# Editing a minibinder against bis(5'-nucleosyl)-tetraphosphatase

A phenylalanine sits beside an isoleucine on a loop of the target, asymmetrical bis(5'-nucleosyl)-tetraphosphatase, forming a greasy patch in a site otherwise rich in charged side chains. A 63-residue minibinder meets this site mainly through its second and third helices.

Target sequence: MRSEKCCGGVIFIKEGNQIKYLIIKNKIGGHWDFPKGHVEKGETEEKTAQREIREEVGLKVHFISGFKESISYIDHINKVQKTVVFFVGEAVSSKVEYIFDEVEDHLWLDYDNAVKKLTYENARAVLKKASIFLSNPT

Starting binder: MELYKLLEELEKYATEDEEKFEEVLAEFVKEYKKEAPKMPEEEKEDIKRQLKQALMEAMDNFY

Structure prediction before any mutation:
């Protein structure tokens, strides 16, 4: 069974005392998830995440040191084991721009609404860990 | 073509000048959105591949 590695980010902005998270709807499949994409040859995990975030949503993000969470699952349709590495970061601007026709929609949501919106339980778990981390930054 | 000229500029500035890279990138995005509905899928994939390469290079040099 082949293995694939993706990297992405839990992206947030601060609106006063509230944190809002970026959730995107993928055009293929229609799932609500975080921005992420495949590691290219010679890329580090962090640079992959930065590049994919720029490609999918047009955002510069400052990743916060000390958060790195991964999920692993089997894509039974394509018979591939996937690992996705997530960083957490603050967007420089909340203005989303789709460069390519890969993202259908996006939302900036507080924690509770983002949890409800995310399609997959493993993404919800990552969001929870990011939220806890942001409550206790170093 | 304007898009391919912008891609060439992105490759150049990815190693030289972050500010110019970002300016050209913004112009590329604007132009791509205008032209993409008129393009064959294979051309769009080729442009995506070239932009990905320029972004990878910029990440190595600036970020």
């Amino acid at each position: 069974m082949r293995s694939e590695k993706c990297c992405g980010g839990v992206i947030f902005i601060k609106e006063g005392n509230q944190i809002k998270y970026l959730i995107i709807k993928n055009k293929i499949g229609g799932h609500w998830d975080f921005p992420k994409g495949h590691v290219e040859k010679g890329e580090t995990e962090e640079k992959t995440a930065q590049r994919e975030i720029r490609e999918e949503v047009g955002l510069k993000v400052h990743f916060i040191s000390g958060f790195k969470e991964s999920i692993s699952y089997i894509d039974h349709i394509n018979k591939v084991q996937k690992t996705v590495v997530f960083f957490v970061g603050e967007a420089v601007s909340s203005k989303v721009e789709y460069i390519f026709d890969e993202v259908e929609d996006h939302l900036w949501l507080d924690y509770d609404n983002a949890v409800k919106k995310l399609t997959y339980e493993n993404a919800r778990a990552v969001l929870k860990k990011a939220s806890i981390f942001l409550s206790n930054p170093t | 073509m304007e898009l391919y000229k912008l891609l060439e500029e992105l490759e150049k500035y990815a190693t030289e000048d972050e500010e110019k890279f970002e300016e050209v990138l913004a112009e590329f995005v604007k132009e791509y959105k205008k032209e993409a509905p008129k393009m064959p899928e294979e051309e769009k994939e080729d442009i995506k591949r070239q932009l990905k390469q320029a972004l990878m290079e910029a990440m190595d040099n600036f970020y």

All structures and outcomes here are computed, and none has been confirmed by experiment. Each design is made from the incumbent, the best design so far, and compared with it.

1. Q: What do Met56Ile, Asp60Thr and Tyr63Trp do at the binder's C-terminal end? A: The modelled interaction gets weaker, so the starting design stays. There, Met56 rests against target Glu40, Glu43 and Arg51, Asp60 forms a salt bridge with target Lys47, and Tyr63 leans on target Lys60. The variant cannot be placed reliably, so which contacts suffer is unknown.

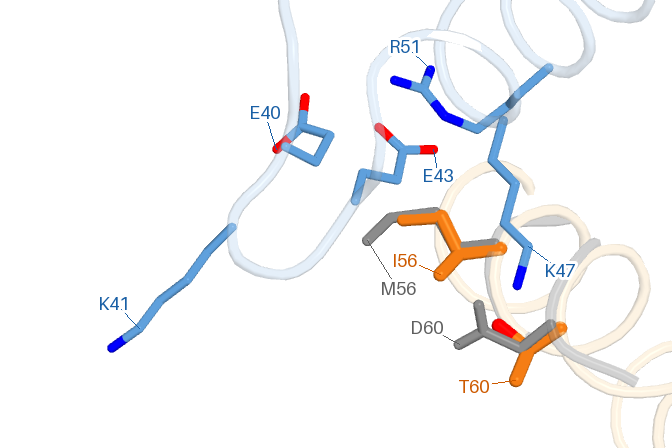
Met56Ile and Asp60Thr near target Glu40, Glu43, Lys47 and Arg51, with old side chains gray, new ones orange and target residues blue. Throughout, dashed lines are the polar contacts of just the one model drawn; a bond that most other predictions lack is treated as absent in the text.

2. Q: How does the binder fare with Glu18Gln and Glu22Pro in helix 2? A: It is predicted to bind far worse, with no dependable placement. In the incumbent, both glutamates pair with target Lys60, and Glu22 also with target Arg54. Losing those negative charges could explain the drop, as could proline's tendency to disrupt a helix.

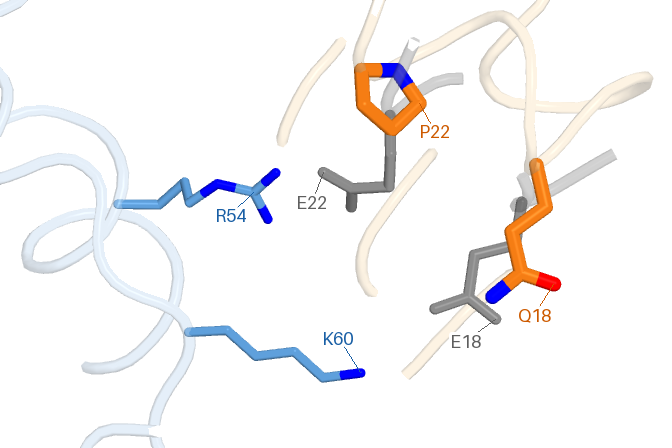
Glu22Pro and Glu18Gln with target Arg54 and Lys60.

3. Q: What comes of Asp60Glu and Tyr63Phe? A: Predicted binding is worse. The longer acid keeps the salt bridge to target Lys47, but Phe63 only grazes target Lys47 and Gln50, whereas tyrosine lies against target Lys60. That lost packing is a possible cause, though the edits are not separated.

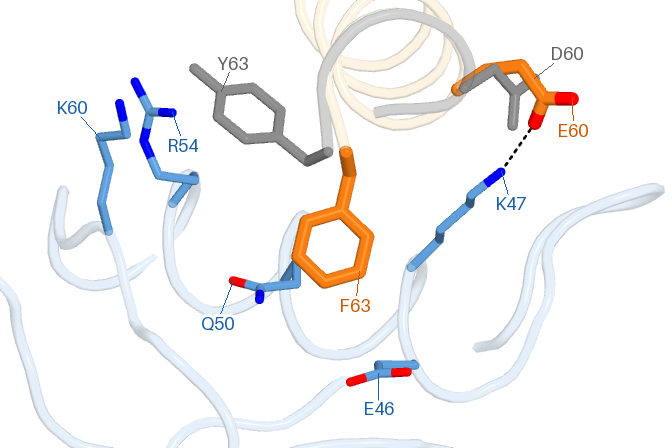
Tyr63Phe and Asp60Glu near target Lys47, Gln50 and Lys60.

4. Q: What does Leu51Phe do in helix 3? A: The modelled interaction gets stronger, and this design becomes the incumbent. Both side chains sit against target Ile99 and Phe100, but the larger aromatic ring probably covers this hydrophobic patch more fully. The gain comes even though binder Leu55 loses touch with target Glu55.

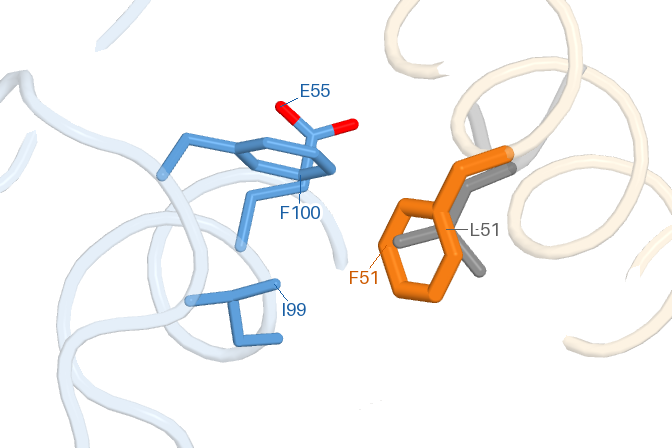
Leu51Phe with target Glu55, Ile99 and Phe100.

5. Q: What happens with Glu22Asp, Tyr32Leu and Met56Gln? A: The design is predicted to bind far worse, and its position on the target is uncertain. Aspartate shortens the reach toward target Arg54 and Lys60, leucine replaces a ring that meets target Phe100, and glutamine puts a polar group where methionine lies along target Glu40, Glu43 and Arg51. Any of these could contribute.

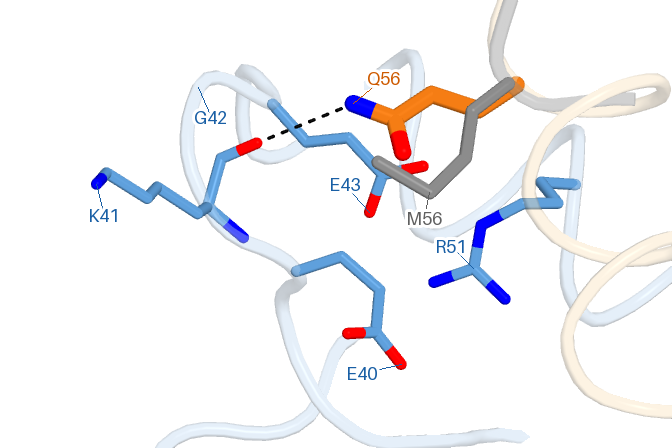
Met56Gln near target Glu40, Glu43 and Arg51.

6. Q: What is the effect of Met1Ser and Asp17Ser, both in binder loops? A: The design is predicted to bind better, so both serines join Phe51 in the incumbent. Neither position makes lasting contact with the target before or after, which leaves the gain unexplained.

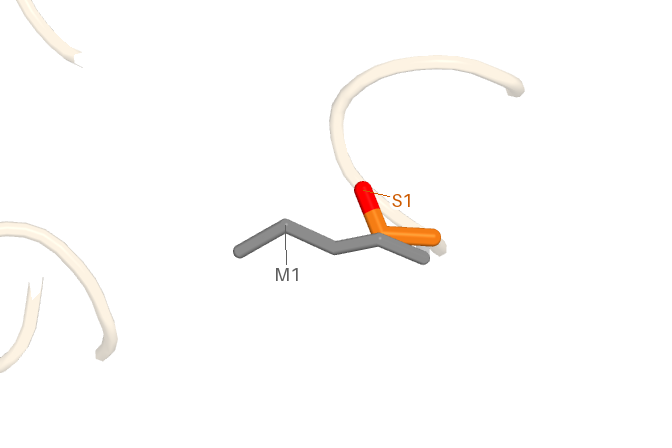
Met1Ser, with no target residue close enough to be drawn.

7. Q: What does Ala36Lys do in helix 2? A: The modelled interaction is essentially unchanged, and the incumbent keeps alanine. Alanine has no steady partner, while lysine lies against target Asp101 and forms a salt bridge with it. Perhaps the cost of taking charges out of water offsets their attraction.

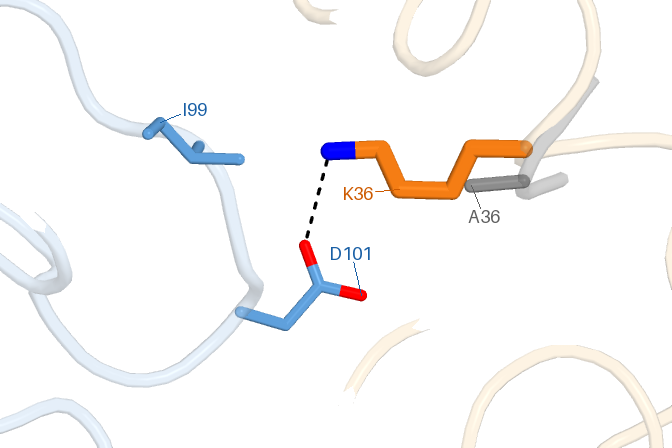
Ala36Lys with target Ile99 and Asp101.

8. Q: How do Glu22Gln, Lys48Tyr and Lys52Arg play out? A: Predicted binding falls sharply, and no reliable complex emerges. The first two edits remove charges that pair with the target: Glu22 with Arg54 and Lys60, and Lys48 with Glu102. Binder Lys52 pairs with target Glu40 but also sits near the positive target Arg51, where a bulkier arginine might fit poorly.

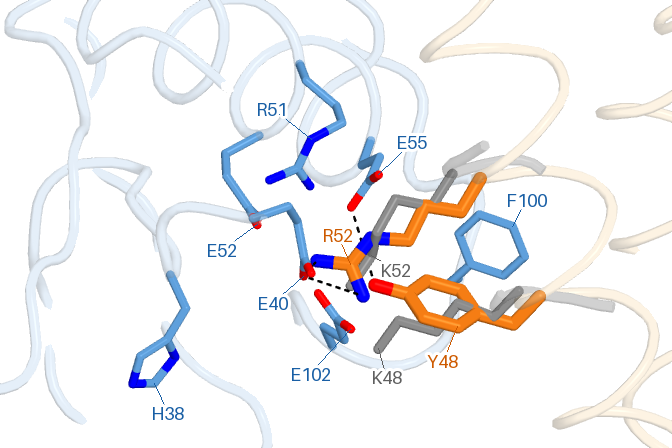
Lys52Arg and Lys48Tyr near target Glu40, Arg51, Phe100 and Glu102.

9. Q: What follows from Glu18Leu, Glu22Pro and Lys48Met? A: The modelled interaction gets much weaker, and the new contacts cannot be read with confidence. None of the replacements can keep the incumbent's salt bridges to target Arg54, Lys60 and Glu102. Methionine might still cover target Phe100 as the lysine does, while proline may distort helix 2.

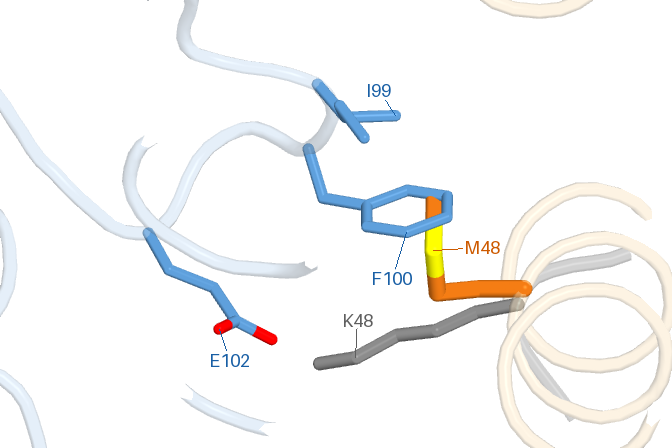
Lys48Met, laid onto the earlier design's pose, with target Ile99, Phe100 and Glu102.

10. Q: What about Leu25Tyr in helix 2 with Tyr63Gln at the tail? A: This design is predicted to bind worse. Leucine hardly reaches target Arg54, whereas Tyr25 lies against it and hydrogen bonds to it, backbone included. Gln63 trades tyrosine's contacts with target Lys47 and Lys60 for a hydrogen bond to target Gln50. Binder Lys33 and Met59 gain packing, but binder Glu18 loses its salt bridge to target Lys60, and the losses may outweigh the additions.

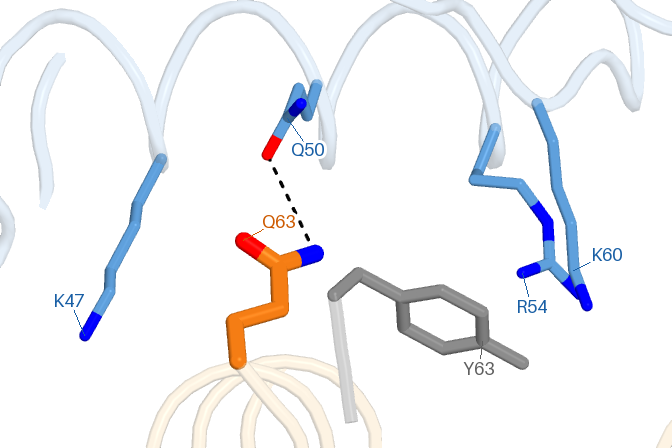
Tyr63Gln with target Lys47, Gln50, Arg54 and Lys60.

11. Q: What does Met56Arg do by itself? A: Predicted binding is far worse. Arginine still lies against target Glu43 and Arg51, and adds a salt bridge to target Glu40 and a hydrogen bond to the backbone of target Lys41. However, binder Lys52 stops packing against Glu40. Crowding another positive charge near Lys52 and Arg51 may cost more than the new bonds return.

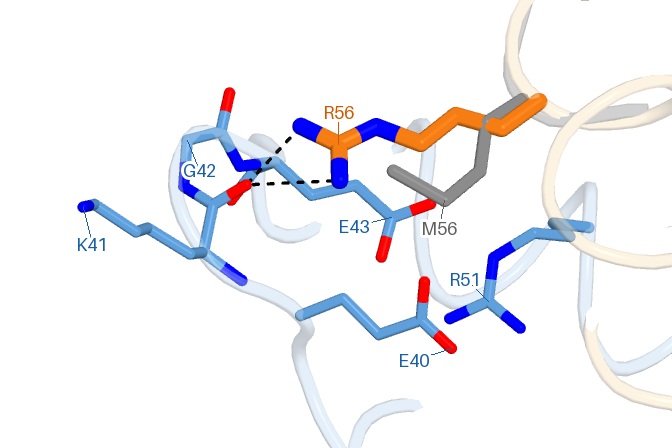
Met56Arg with target Glu40, Lys41, Glu43 and Arg51.

12. Q: How does the pair Met59Gln and Tyr63Phe fare? A: The modelled interaction weakens. Met59, in helix 3, spreads across target Gln50, Arg51 and Arg54. Glutamine keeps only the Arg51 packing, while hydrogen bonding to the target backbone at Lys47 and Arg51. Phe63 still meets target Lys60 but lacks tyrosine's backbone hydrogen bond to Lys47. Reduced nonpolar contact at position 59 is one plausible cause.

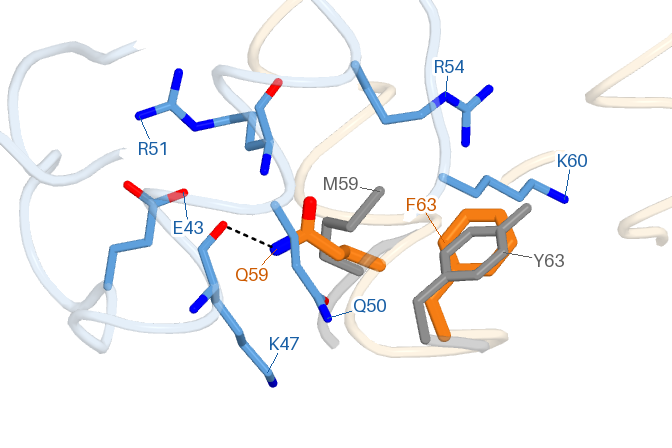
Met59Gln and Tyr63Phe near target Lys47, Gln50, Arg51, Arg54 and Lys60.

13. Q: What results from Glu22Pro, Tyr32Met and Asp60Arg? A: The design is predicted to bind much worse and has no trustworthy placement. It gives up the acid that pairs with target Arg54 and Lys60, and the ring that covers target Ile99 and Phe100. Asp60 only brushes target Lys47 in the incumbent, but an arginine there could be repelled.

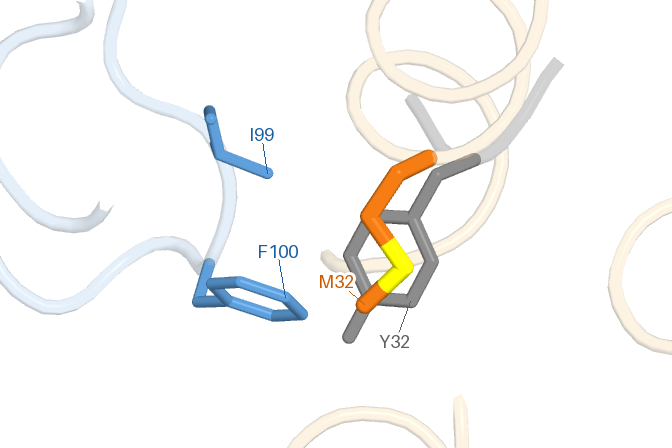
Tyr32Met with target Ile99 and Phe100.

14. Q: What do Glu22Arg, Val29Tyr and Lys33Arg do along helix 2? A: The modelled interaction gets far weaker, leaving the binder's position unclear. Arg22 would bring a positive charge to target Arg54 and Lys60, and tyrosine may be too large for valine's place against target Glu97 and Ile99. Arg33 keeps the charge of a lysine that pairs with Glu97 and hydrogen bonds to the backbone of target Tyr98, but changes its shape.

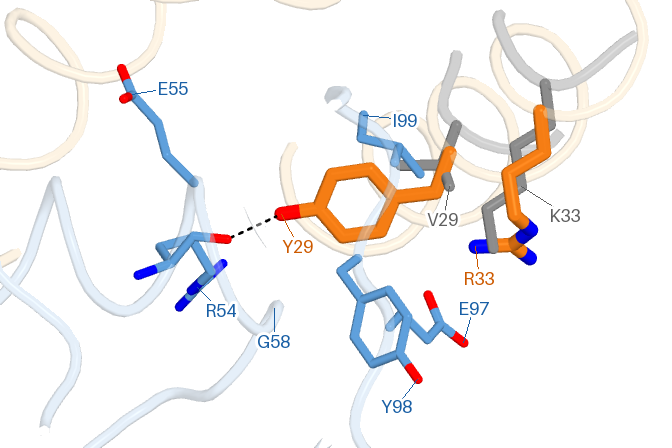
Val29Tyr and Lys33Arg near target Glu97, Tyr98 and Ile99.

15. Q: What is the effect of Met59Glu alone? A: The design is predicted to bind worse. The backbone hydrogen bond to target Lys47 survives, but packing against target Gln50, Arg51 and Arg54 disappears, and no salt bridge replaces it. Despite the positive neighbors, this spot seems to favor a nonpolar group lying along their carbon chains.

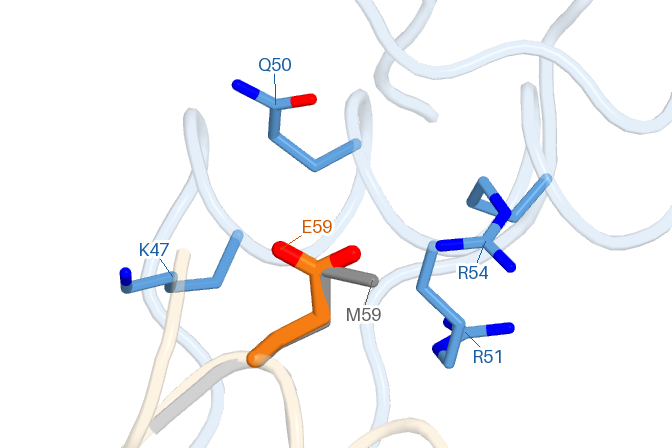
Met59Glu with target Lys47, Gln50, Arg51 and Arg54.

16. Q: Where do Glu22Leu and Val29Phe lead? A: Predicted binding drops steeply, with no well-defined complex. Leucine cannot form salt bridges with target Arg54 and Lys60, and phenylalanine may crowd target Glu97 and Ile99. Both large rings tried at position 29 arrive with a Glu22 edit, so their own effect is unknown.

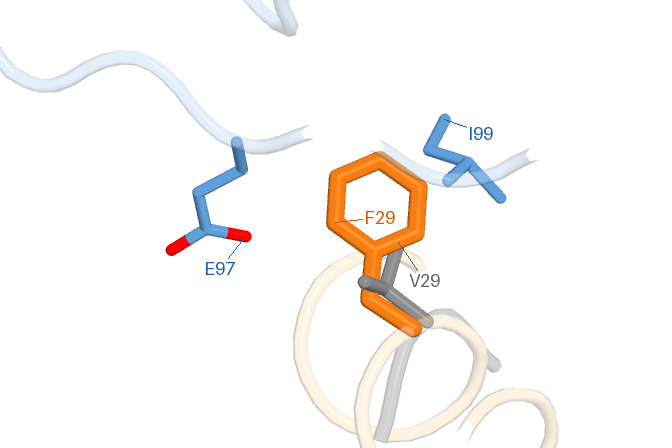
Val29Phe with target Glu97 and Ile99.

17. Q: What happens with Thr15Pro, Phe51Ala and Met59Ile? A: The modelled interaction gets much weaker. Ala51 scarcely reaches target Phe100 and leaves target Ile99, while Ile59 rests on target Lys47, Gln50 and Arg51. Binder Tyr32 also loses Ile99, and binder Lys33 its salt bridge to target Glu97, although binder Tyr63 gains contacts with target Gln50 and Arg54. The missing ring is a likely cause, but Pro15, which like threonine stays off the target, could unsettle helix 1.

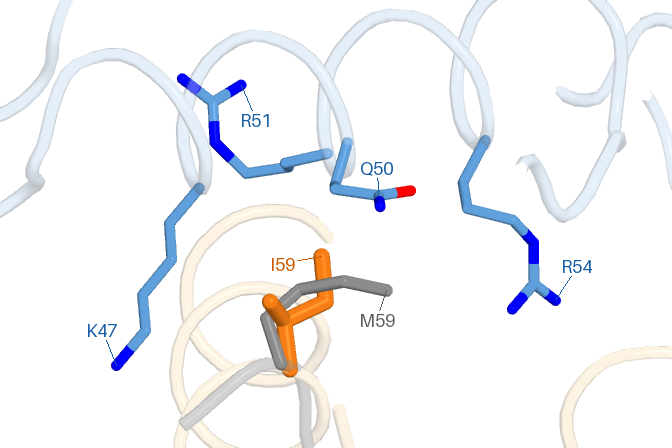
Met59Ile with target Lys47, Gln50, Arg51 and Arg54.

18. Q: How do the binder edits Gln50Met, Met59Ile and Tyr63Gln fare together? A: The design is predicted to bind better and becomes the incumbent. Binder position 50 has no steady target contact either way. Ile59 stays against target Gln50 and Arg51, leaves target Arg54, and packs against target Lys47 in place of a backbone hydrogen bond. Gln63 gives up tyrosine's contacts and only skims target Gln50 and Lys60. These contacts do not clearly explain the gain, and no single edit can take the credit.

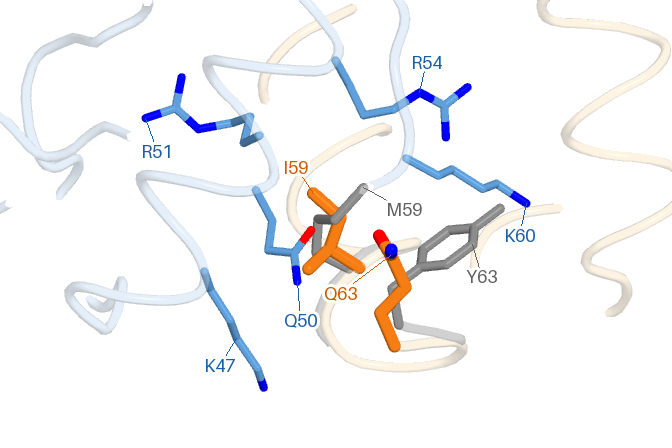
Met59Ile and Tyr63Gln with target Lys47, Gln50, Arg51, Arg54 and Lys60.

Design 18 is the best overall and is predicted to bind far better than the start. It carries Met1Ser, Asp17Ser, Gln50Met, Leu51Phe, Met59Ile and Tyr63Gln.

Final binder: SELYKLLEELEKYATESEEKFEEVLAEFVKEYKKEAPKMPEEEKEDIKRMFKQALMEAIDNFQ

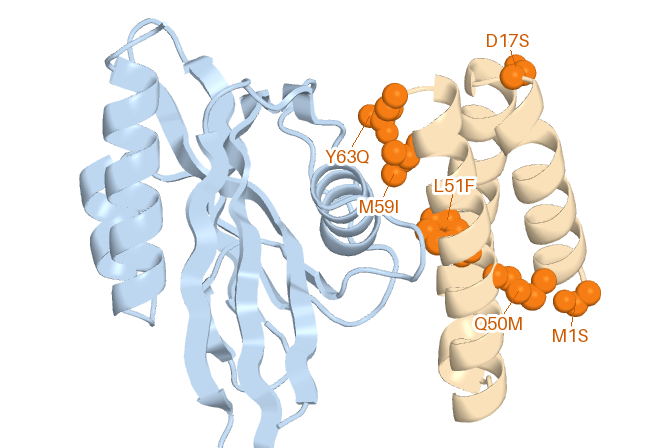
The whole final complex, with the target pale blue, the binder pale orange and side chains that differ from the start as orange spheres.

So what does this target want? The predictions favor hydrophobic cover for its Ile99 and Phe100, with phenylalanine preferred over leucine at binder position 51 and binder Val29 and Tyr32 alongside. At the edges of that patch, binder Lys33 and Lys48 pair with target Glu97 and Glu102, respectively.

They also favor acids facing target Arg54 and Lys60, supplied by binder Glu22 with Glu18 nearby. Every design that replaces Glu22 is predicted to bind far worse, although each carries other edits too. Along the target helix bearing Lys47 and Arg51, the preference appears to be nonpolar: methionine at binder position 56 and methionine or isoleucine at 59, beside Leu55. Binder Lys52 and Asp60 flank these with salt bridges to target Glu40 and Lys47, while position 63 need not stay aromatic.

The predictions argue against arginine at 56 and glutamate at 59 and, less directly, against shrinking position 51 or putting proline in a helix. An added salt bridge or hydrogen bond does not guarantee a stronger modelled interaction, especially when existing packing is lost along the way.